Q: The target is a bacterial PemK family transcriptional regulator.

Target sequence: MKRGEIRWYIFRSPDKRRPVLILTRNEVIDHLNEIIVVPVTRTIRAITTEVVLTSDDGMPVTCALNFDHVSLAQRDRIRQTLCSLPESRWPEVRRALLVACGFVDQETR

Starting binder: QIDISEAFDELLNAPDDRASIRAALLRLRRAFREAVAAGEKDVDWTFIWVEAALRKYRDHPDFREIIAEIREDIRKQ

Computed backbone of the complex, before any changes:
């Protein structure tokens, strides 16, 4: 498991499947039972706390990372790697996370 | 009854012989059929991700056959 992988995640209840981006840093990821993740959503709101990913990014379908729903995922419920976030998209991920957490104003450059 | 995530795992870990891969593909088809019959939401979304993740089987004749059947089952929904 590495930071930047998009993996299947199994929610406890209801038994729903959702792709998630792995955010926890590689230095500790192998030692933690709970991993910081961002869900991939089908519904795109195109707001500053979303990062829209397309086939140009290696996604099989246009989708969005939803940073308003950053959460802890149980390691044993994180399943198969589906794809990985392109290196070029990390600046946008960083900004969306900082906005979602209130560190950066969504109207600031 | 079989879950899509479970059948997907079994296919990825299946022995690399044609019979084992075909058996795992048939389990995957059964899982999708059960999800469609149950009215599970976003089965088409799930299928798009699962098919893309199985691209190593793209040229496998049993894969192509069974994936086309799953796609048709979802379309009829």
């Amino acid at each position: 498991m590495k930071r930047g992988e998009i993996r299947w995640y199994i929610f406890r209840s209801p038994d729903k499947r959702r792709p998630v981006l792995i955010l926890t840093r590689n230095e500790v990821i192998d030692h933690l039972n709970e991993i910081i993740v961002v869900p991939v959503t089908r519904t795109i709101r195109a707001i500053t706390t979303e990062v829209v990913l397309t086939s140009d990014d290696g996604m099989p379908v246009t989708c969005a990372l939803n940073f308003d729903h950053v959460s802890l995922a149980q390691r044993d419920r994180i399943r198969q790697t589906l794809c990985s976030l392109p290196e070029s998209r990390w600046p946008e991920v960083r900004r969306a996370l900082l906005v979602a957490c209130g560190f950066v104003d969504q109207e600031t450059r | 009854q079989i879950d899509i995530s479970e059948a997907f795992d079994e296919l990825l870990n299946a022995p690399d012989d044609r019979a084992s891969i075909r058996a795992a593909l048939l389990r995957l088809r059964r899982a999708f059929r059960e999800a469609v019959a149950a009215g599970e939401k976003d089965v088409d979304w799930t299928f798009i991700w699962v098919e893309a993740a199985l691209r190593k089987y793209r040229d496998h004749p049993d894969f192509r056959e069974i994936i086309a059947e799953i796609r048709e089952d979802i379309r009829k929904q």

All structures and all effects on binding are computed, not measured.

How does the binder fare with p.Glu6Asp in helix 1 and p.Thr46Asp in helix 3?

A: This candidate scores above the starting design and becomes the incumbent, the design that new mutations are made on. Glu6 has no steady partner, whereas Asp6 forms a salt bridge with target Arg79. Asp46 keeps threonine's contact with target Trp8 and adds a salt bridge to target Arg17. Binder Val50 also meets Trp8, while Trp49 leaves target Val61. Pairing acids with arginines probably helps, though neither mutation can be credited alone.

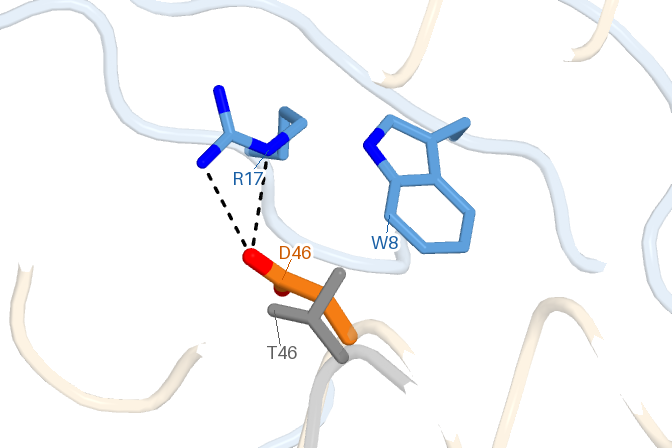
The p.Thr46Asp site, with the old side chain in gray, the new one in orange, and target Trp8 and Arg17 in blue. Here and below, any dashes link polar atoms that lie close in one sampled model; the text counts only contacts that most of the models share.

Q: What about p.Asp44Gln and p.Asp46Trp, both in helix 3?

A: The pair scores far below the incumbent. Gln44 gives up the salt bridge to target Arg42 and finds no steady replacement. Trp46 lies against target Trp8, Lys16 and Arg17, trading its Arg17 salt bridge for a hydrogen bond to that residue's backbone. The extra packing apparently cannot repay the lost charge pairing.

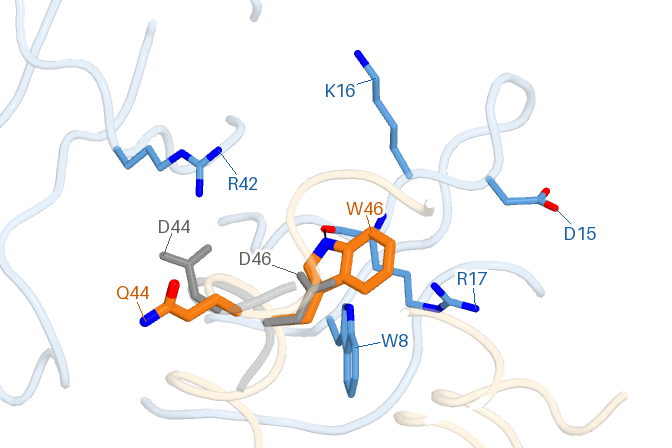
Mutations p.Asp46Trp and p.Asp44Gln with target Trp8, Asp15, Lys16, Arg17 and Arg42.

Q: And p.Trp49Phe, further along that helix?

A: It scores below the incumbent. Trp49 spans a largely hydrophobic patch of the target. Phenylalanine keeps Pro19, Met59, Pro60 and Leu82 there and gains Val61, but loses Trp8, Val40 and Cys63. Binder Trp45 picks up target Pro19, while helix 1 sheds contacts with target Gln80 and Leu82. The smaller ring seems to cover the patch less well.

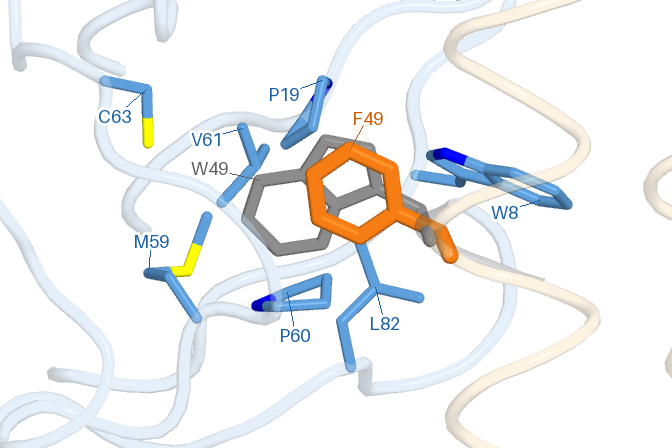
Mutation p.Trp49Phe among target Trp8, Pro19, Met59, Pro60, Val61, Cys63 and Leu82.

Q: What do p.Asp9Asn and p.Leu12Ser do in helix 1?

A: The candidate scores about level with the incumbent and is not kept. Both positions still touch target Gln80. Asp9 hydrogen-bonds to that residue, while Asn9 bonds to its backbone and also meets target Arg79. Binder Phe8 gains target Thr81. This polar stretch appears to accept either arrangement.

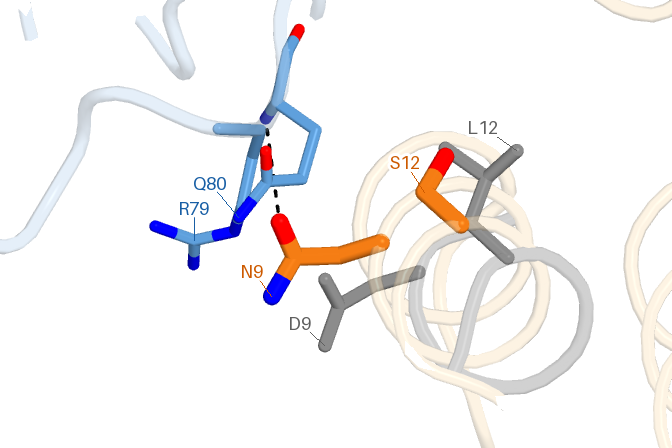
Mutations p.Asp9Asn and p.Leu12Ser beside target Arg79 and Gln80.

Q: How about p.Asp3Ser in the N-terminal loop, with p.Ala52Lys in helix 3?

A: Together they score below the incumbent. Ser3 exchanges the salt bridge with target Arg17 for a hydrogen bond to target Asp15, which binder Ser5 now bonds to as well. Lys52 keeps alanine's contact with target Pro60 and adds Gly58, and the binder's tryptophans gain target Pro19 and Ile6. The lost salt bridge may outweigh these gains, but the lysine could also be responsible.

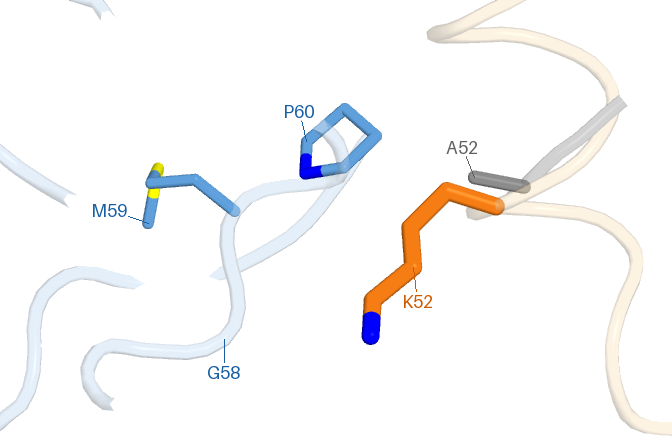
Mutation p.Ala52Lys near target Gly58, Met59 and Pro60.

Q: What happens with p.Lys41Leu, in the loop before helix 3?

A: It scores far below the incumbent, and the binder can no longer be placed reliably on the target. Lys41 only grazes target Lys16, so its contacts do not explain such a large drop.

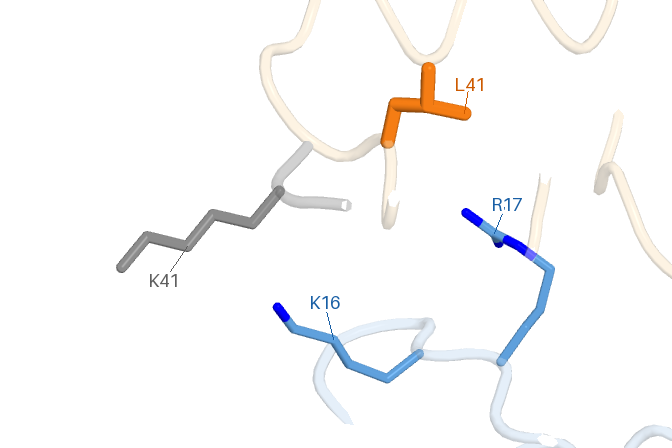
Mutation p.Lys41Leu laid onto the earlier design's pose, with target Lys16 and Arg17.

Q: And p.Asp46Lys with p.Val50Ile, in helix 3?

A: This candidate scores far below the incumbent. Lys46 still touches target Trp8 but cannot pair with target Arg17, and binder Ile4 and Glu40 lose that arginine too. Ile50 lacks valine's steady contact with Trp8. Repulsion between the positive charges is a plausible cause, although the bulkier isoleucine may contribute.

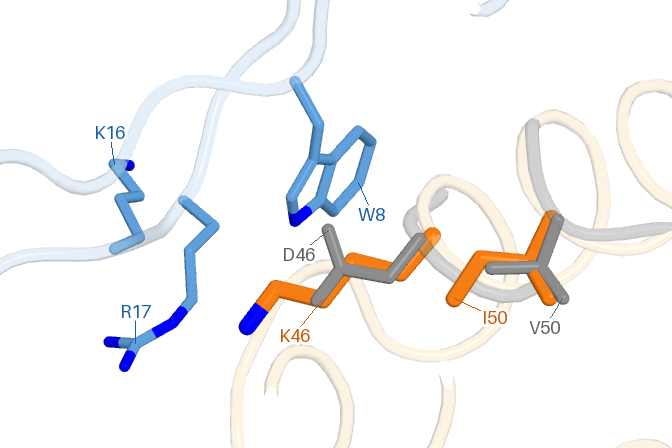
Mutations p.Asp46Lys and p.Val50Ile with target Trp8, Lys16 and Arg17.

Q: What does p.Phe8Leu do in helix 1?

A: It scores roughly even with the incumbent, which stays in place. Phe8 rests against target Gln80 and Leu82, whereas Leu8 meets target Trp8 and Gln80. Binder Asp9 also loses its packing against Gln80. In this setting, a smaller hydrophobic side chain seems an adequate substitute.

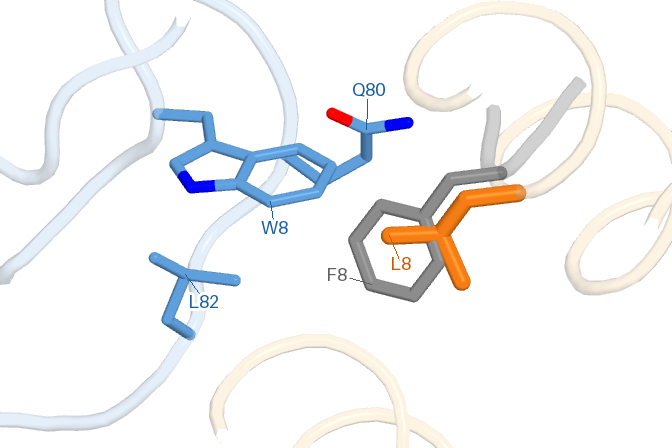
Mutation p.Phe8Leu beside target Trp8, Gln80 and Leu82.

Q: How does p.Asp46Leu fare in helix 3?

A: It scores far below the incumbent. Asp46 touches target Trp8 and pairs with target Arg17, while the leucine candidate has no dependable pose to read contacts from. This single mutation shows that position 46 matters to the prediction. Leucine has a similar branched shape but no charge, which suggests the carboxylate is what counts.

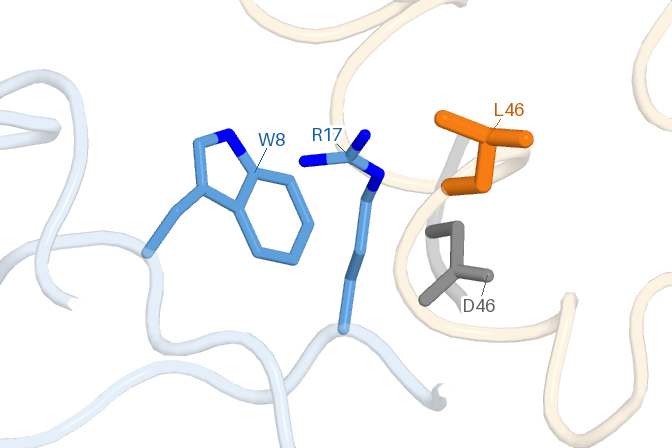
Mutation p.Asp46Leu with target Trp8 and Arg17.

Q: What about the helix 3 neighbours p.Asp44Glu and p.Trp45Phe?

A: They score below the incumbent. Glu44 keeps the charge but merely brushes target Arg42, losing the salt bridge. Phe45 retains target Arg42 and Val61 and swaps Thr41 for Pro19. Binder Trp49 gains target Ile6 but loses Val40 and Cys63. Acid length, ring size or both may matter here.

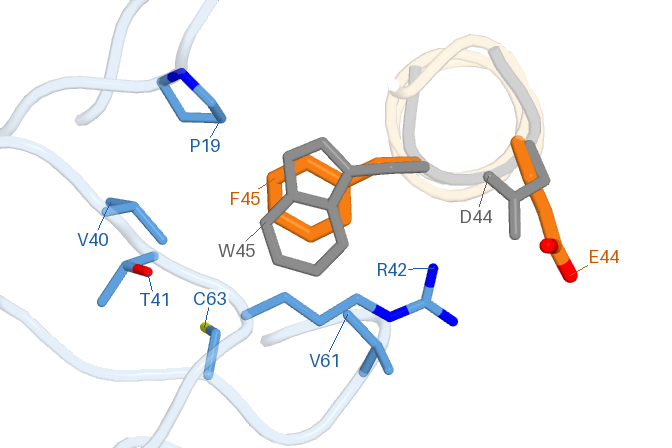
Mutations p.Trp45Phe and p.Asp44Glu among target Pro19, Val40, Thr41, Arg42, Val61 and Cys63.

Q: And the loop mutations p.Asp3Gly and p.Glu40Leu?

A: The candidate scores far below the incumbent, and its position on the target is uncertain. Both original acids form salt bridges with target Arg17, which neither glycine nor leucine can do. Stripping negative charge from around that arginine is a likely cause, though each mutation's share is unknown.

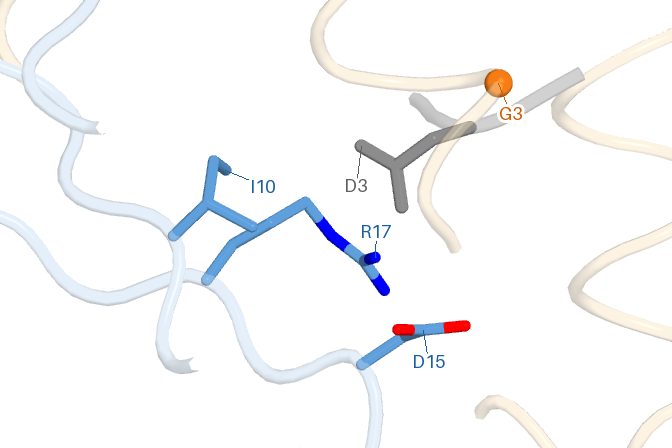
Mutation p.Asp3Gly laid onto the earlier design's pose, with target Ile10, Asp15 and Arg17.

Q: What comes of p.Ser5Val, early in helix 1?

A: It scores above the incumbent and replaces it. Ser5 touches only target Arg17, while Val5 also reaches target Trp8, Ile10 and Arg79. Its branched, nonpolar side chain probably suits the space between those hydrophobic residues and the arginines' carbon chains better than a small hydroxyl does.

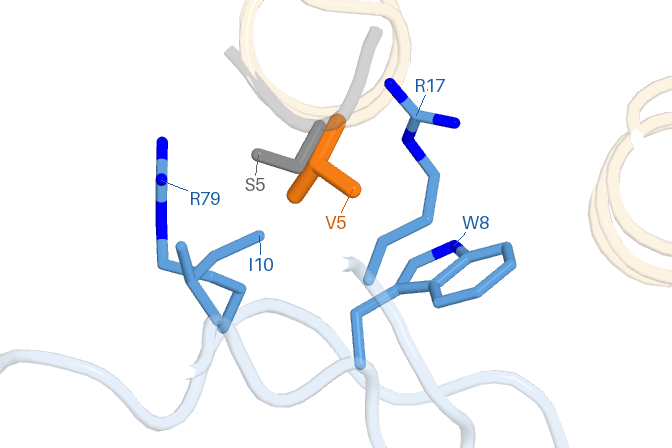
Mutation p.Ser5Val among target Trp8, Ile10, Arg17 and Arg79.

Q: How about p.Asn13Phe in helix 1 with p.Ile48Leu in helix 3?

A: This pair scores above the incumbent, and both mutations are carried forward. Asn13 hardly reaches target Gln80, whereas the broader Phe13 lies against it. Leu48 keeps target Val61 but releases Pro60. Binder Glu40 gains a salt bridge to target Lys16, Trp49 gains target Ile6, and Phe8 leaves target Gln80. The benefit could come from either side chain or from these surrounding adjustments.

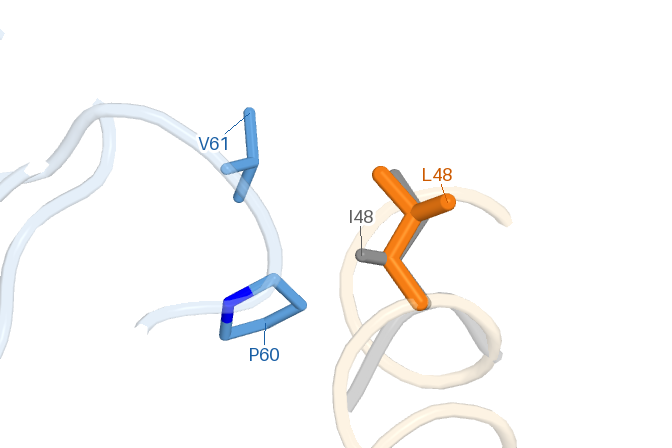
Mutation p.Ile48Leu beside target Pro60 and Val61.

Q: What if p.Phe8Leu in helix 1 is combined with p.Asp46Thr in helix 3?

A: That scores below the incumbent. Thr46 keeps target Trp8 but loses Arg17, salt bridge included. Leu8 meets target Gln80 in place of Trp8 and Leu82. Binder Asp9 and Phe13 lose packing along the target's Arg79–Gln80 stretch, though Val5 gains a backbone hydrogen bond there. Because p.Phe8Leu is neutral on an earlier incumbent, the missing acid is the likelier cause, but the background differs.

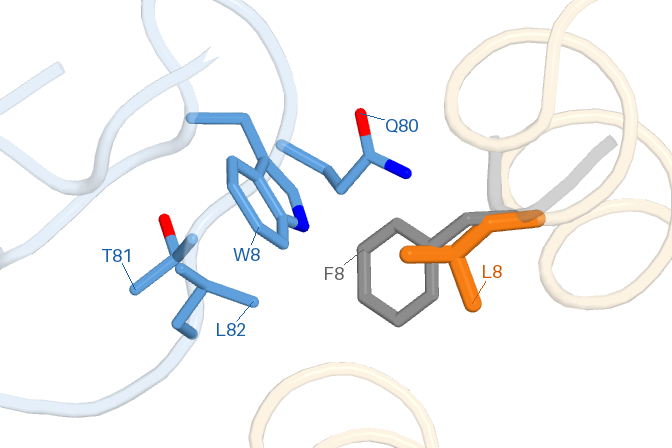
Mutation p.Phe8Leu with target Trp8, Gln80, Thr81 and Leu82.

Q: And p.Glu40Lys in the loop, with p.Leu48Ile in helix 3?

A: The candidate scores far below the incumbent. Glu40 pairs with target Lys16 and Arg17, whereas Lys40 turns to target Asp15. Binder Ile4 and Val5 lose Arg17 too, and Asp9 loses packing against target Arg79. Ile48 regains target Pro60 alongside Val61, as in earlier incumbents, so the charge reversal probably accounts for much of the drop.

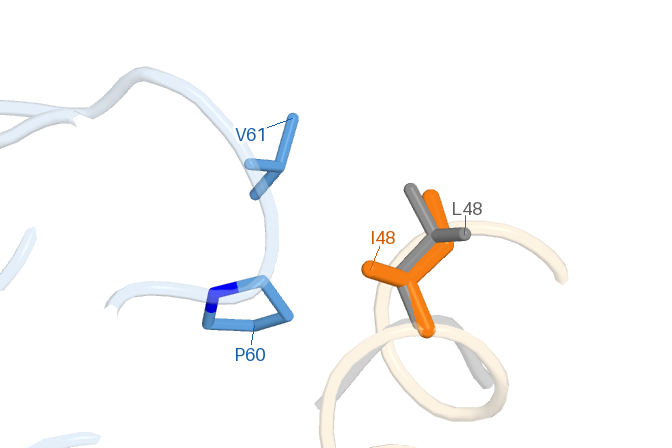
Mutation p.Leu48Ile beside target Pro60 and Val61.

Q: What do p.Phe8Arg and p.Asp9Tyr do in helix 1?

A: They score far below the incumbent, with no trustworthy placement of the binder. Phe8 had covered target Trp8 and Leu82, and Asp9 had touched target Gln80 and paired with Arg79. Putting a charge against a hydrophobic surface could be costly, as could replacing the acid with a bulky ring.

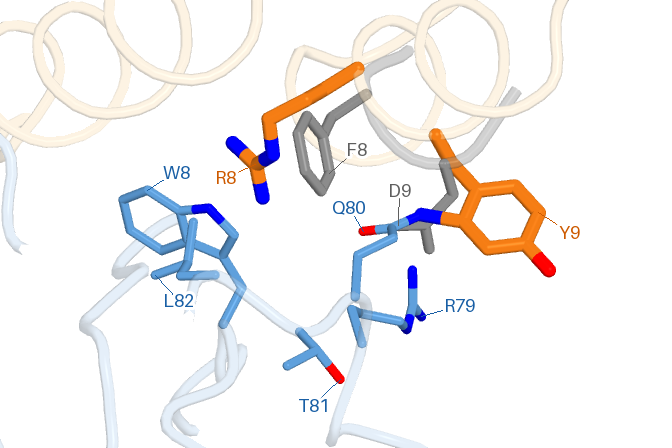
Mutations p.Phe8Arg and p.Asp9Tyr with target Trp8, Arg79, Gln80, Thr81 and Leu82.

Q: How does p.Phe8Leu in helix 1 fare with p.Glu40Trp in the loop?

A: It scores far below the incumbent, and the pose is too uncertain to assign contacts. The candidate gives up the ring that meets target Trp8 and Leu82, and the acid that bridges target Lys16 and Arg17. Every candidate that replaces Glu40 drops steeply, which points to the acid, although each carries a second mutation.

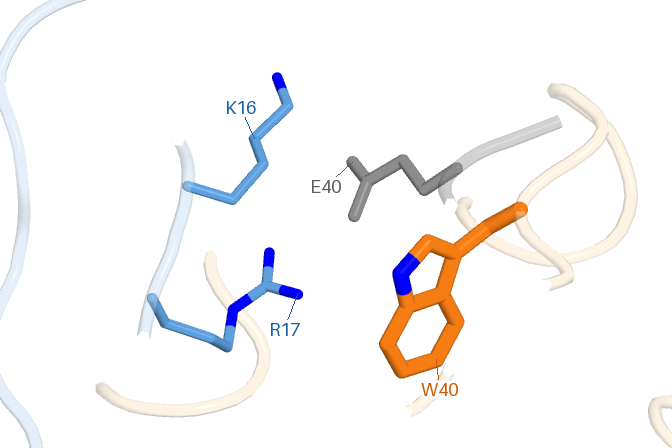
Mutation p.Glu40Trp laid onto the earlier design's pose, with target Lys16 and Arg17.

Q: Which design comes out best overall?

A: The incumbent carrying p.Ser5Val, p.Glu6Asp, p.Asn13Phe, p.Thr46Asp and p.Ile48Leu. It scores far above the starting design, and its interface is predicted with confidence.

Final binder: QIDIVDAFDELLFAPDDRASIRAALLRLRRAFREAVAAGEKDVDWDFLWVEAALRKYRDHPDFREIIAEIREDIRKQ

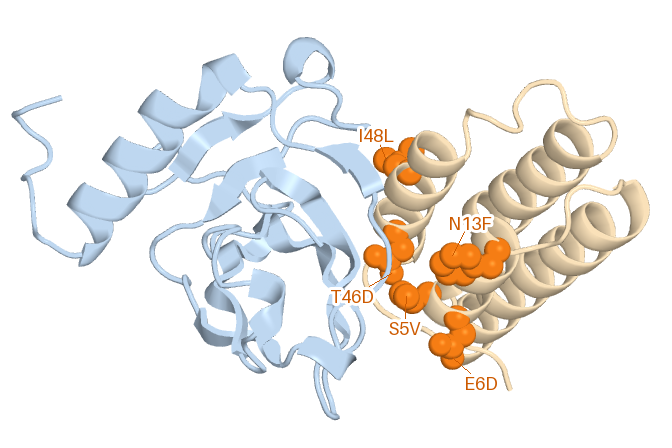
The whole final complex, with the target in pale blue, the binder in pale orange, and side chains that differ from the start as orange spheres.

Q: What does this target want from a binder?

A: The predictions favor a hydrophobic centre edged with acids. Binder Trp49 spreads across the patch that includes target Trp8, Pro19, Pro60 and Leu82, with Trp45 and Leu48 against target Val61. From helix 1, the small nonpolar Val5 meets target Trp8 and Ile10, position 8 suits phenylalanine or, in one background, leucine, and Leu12 and Phe13 rest on target Gln80.

Among the acids, Asp46 has the clearest support, sharing target Arg17 with binder Asp3 and Glu40. Glu40 also reaches target Lys16. Binder Asp42 and Asp44 pair with target Arg42, and binder Asp6 and Asp9 with target Arg79, although an earlier incumbent tolerates Asn9 with Ser12.

The predictions argue against shrinking binder Trp49 or putting leucine at position 46 or, for unclear reasons, 41. On the weaker evidence of paired mutations, they also disfavor Arg8 with Tyr9, Glu44 with Phe45, and removing or reversing the negative charges that face target Arg17 and Arg42.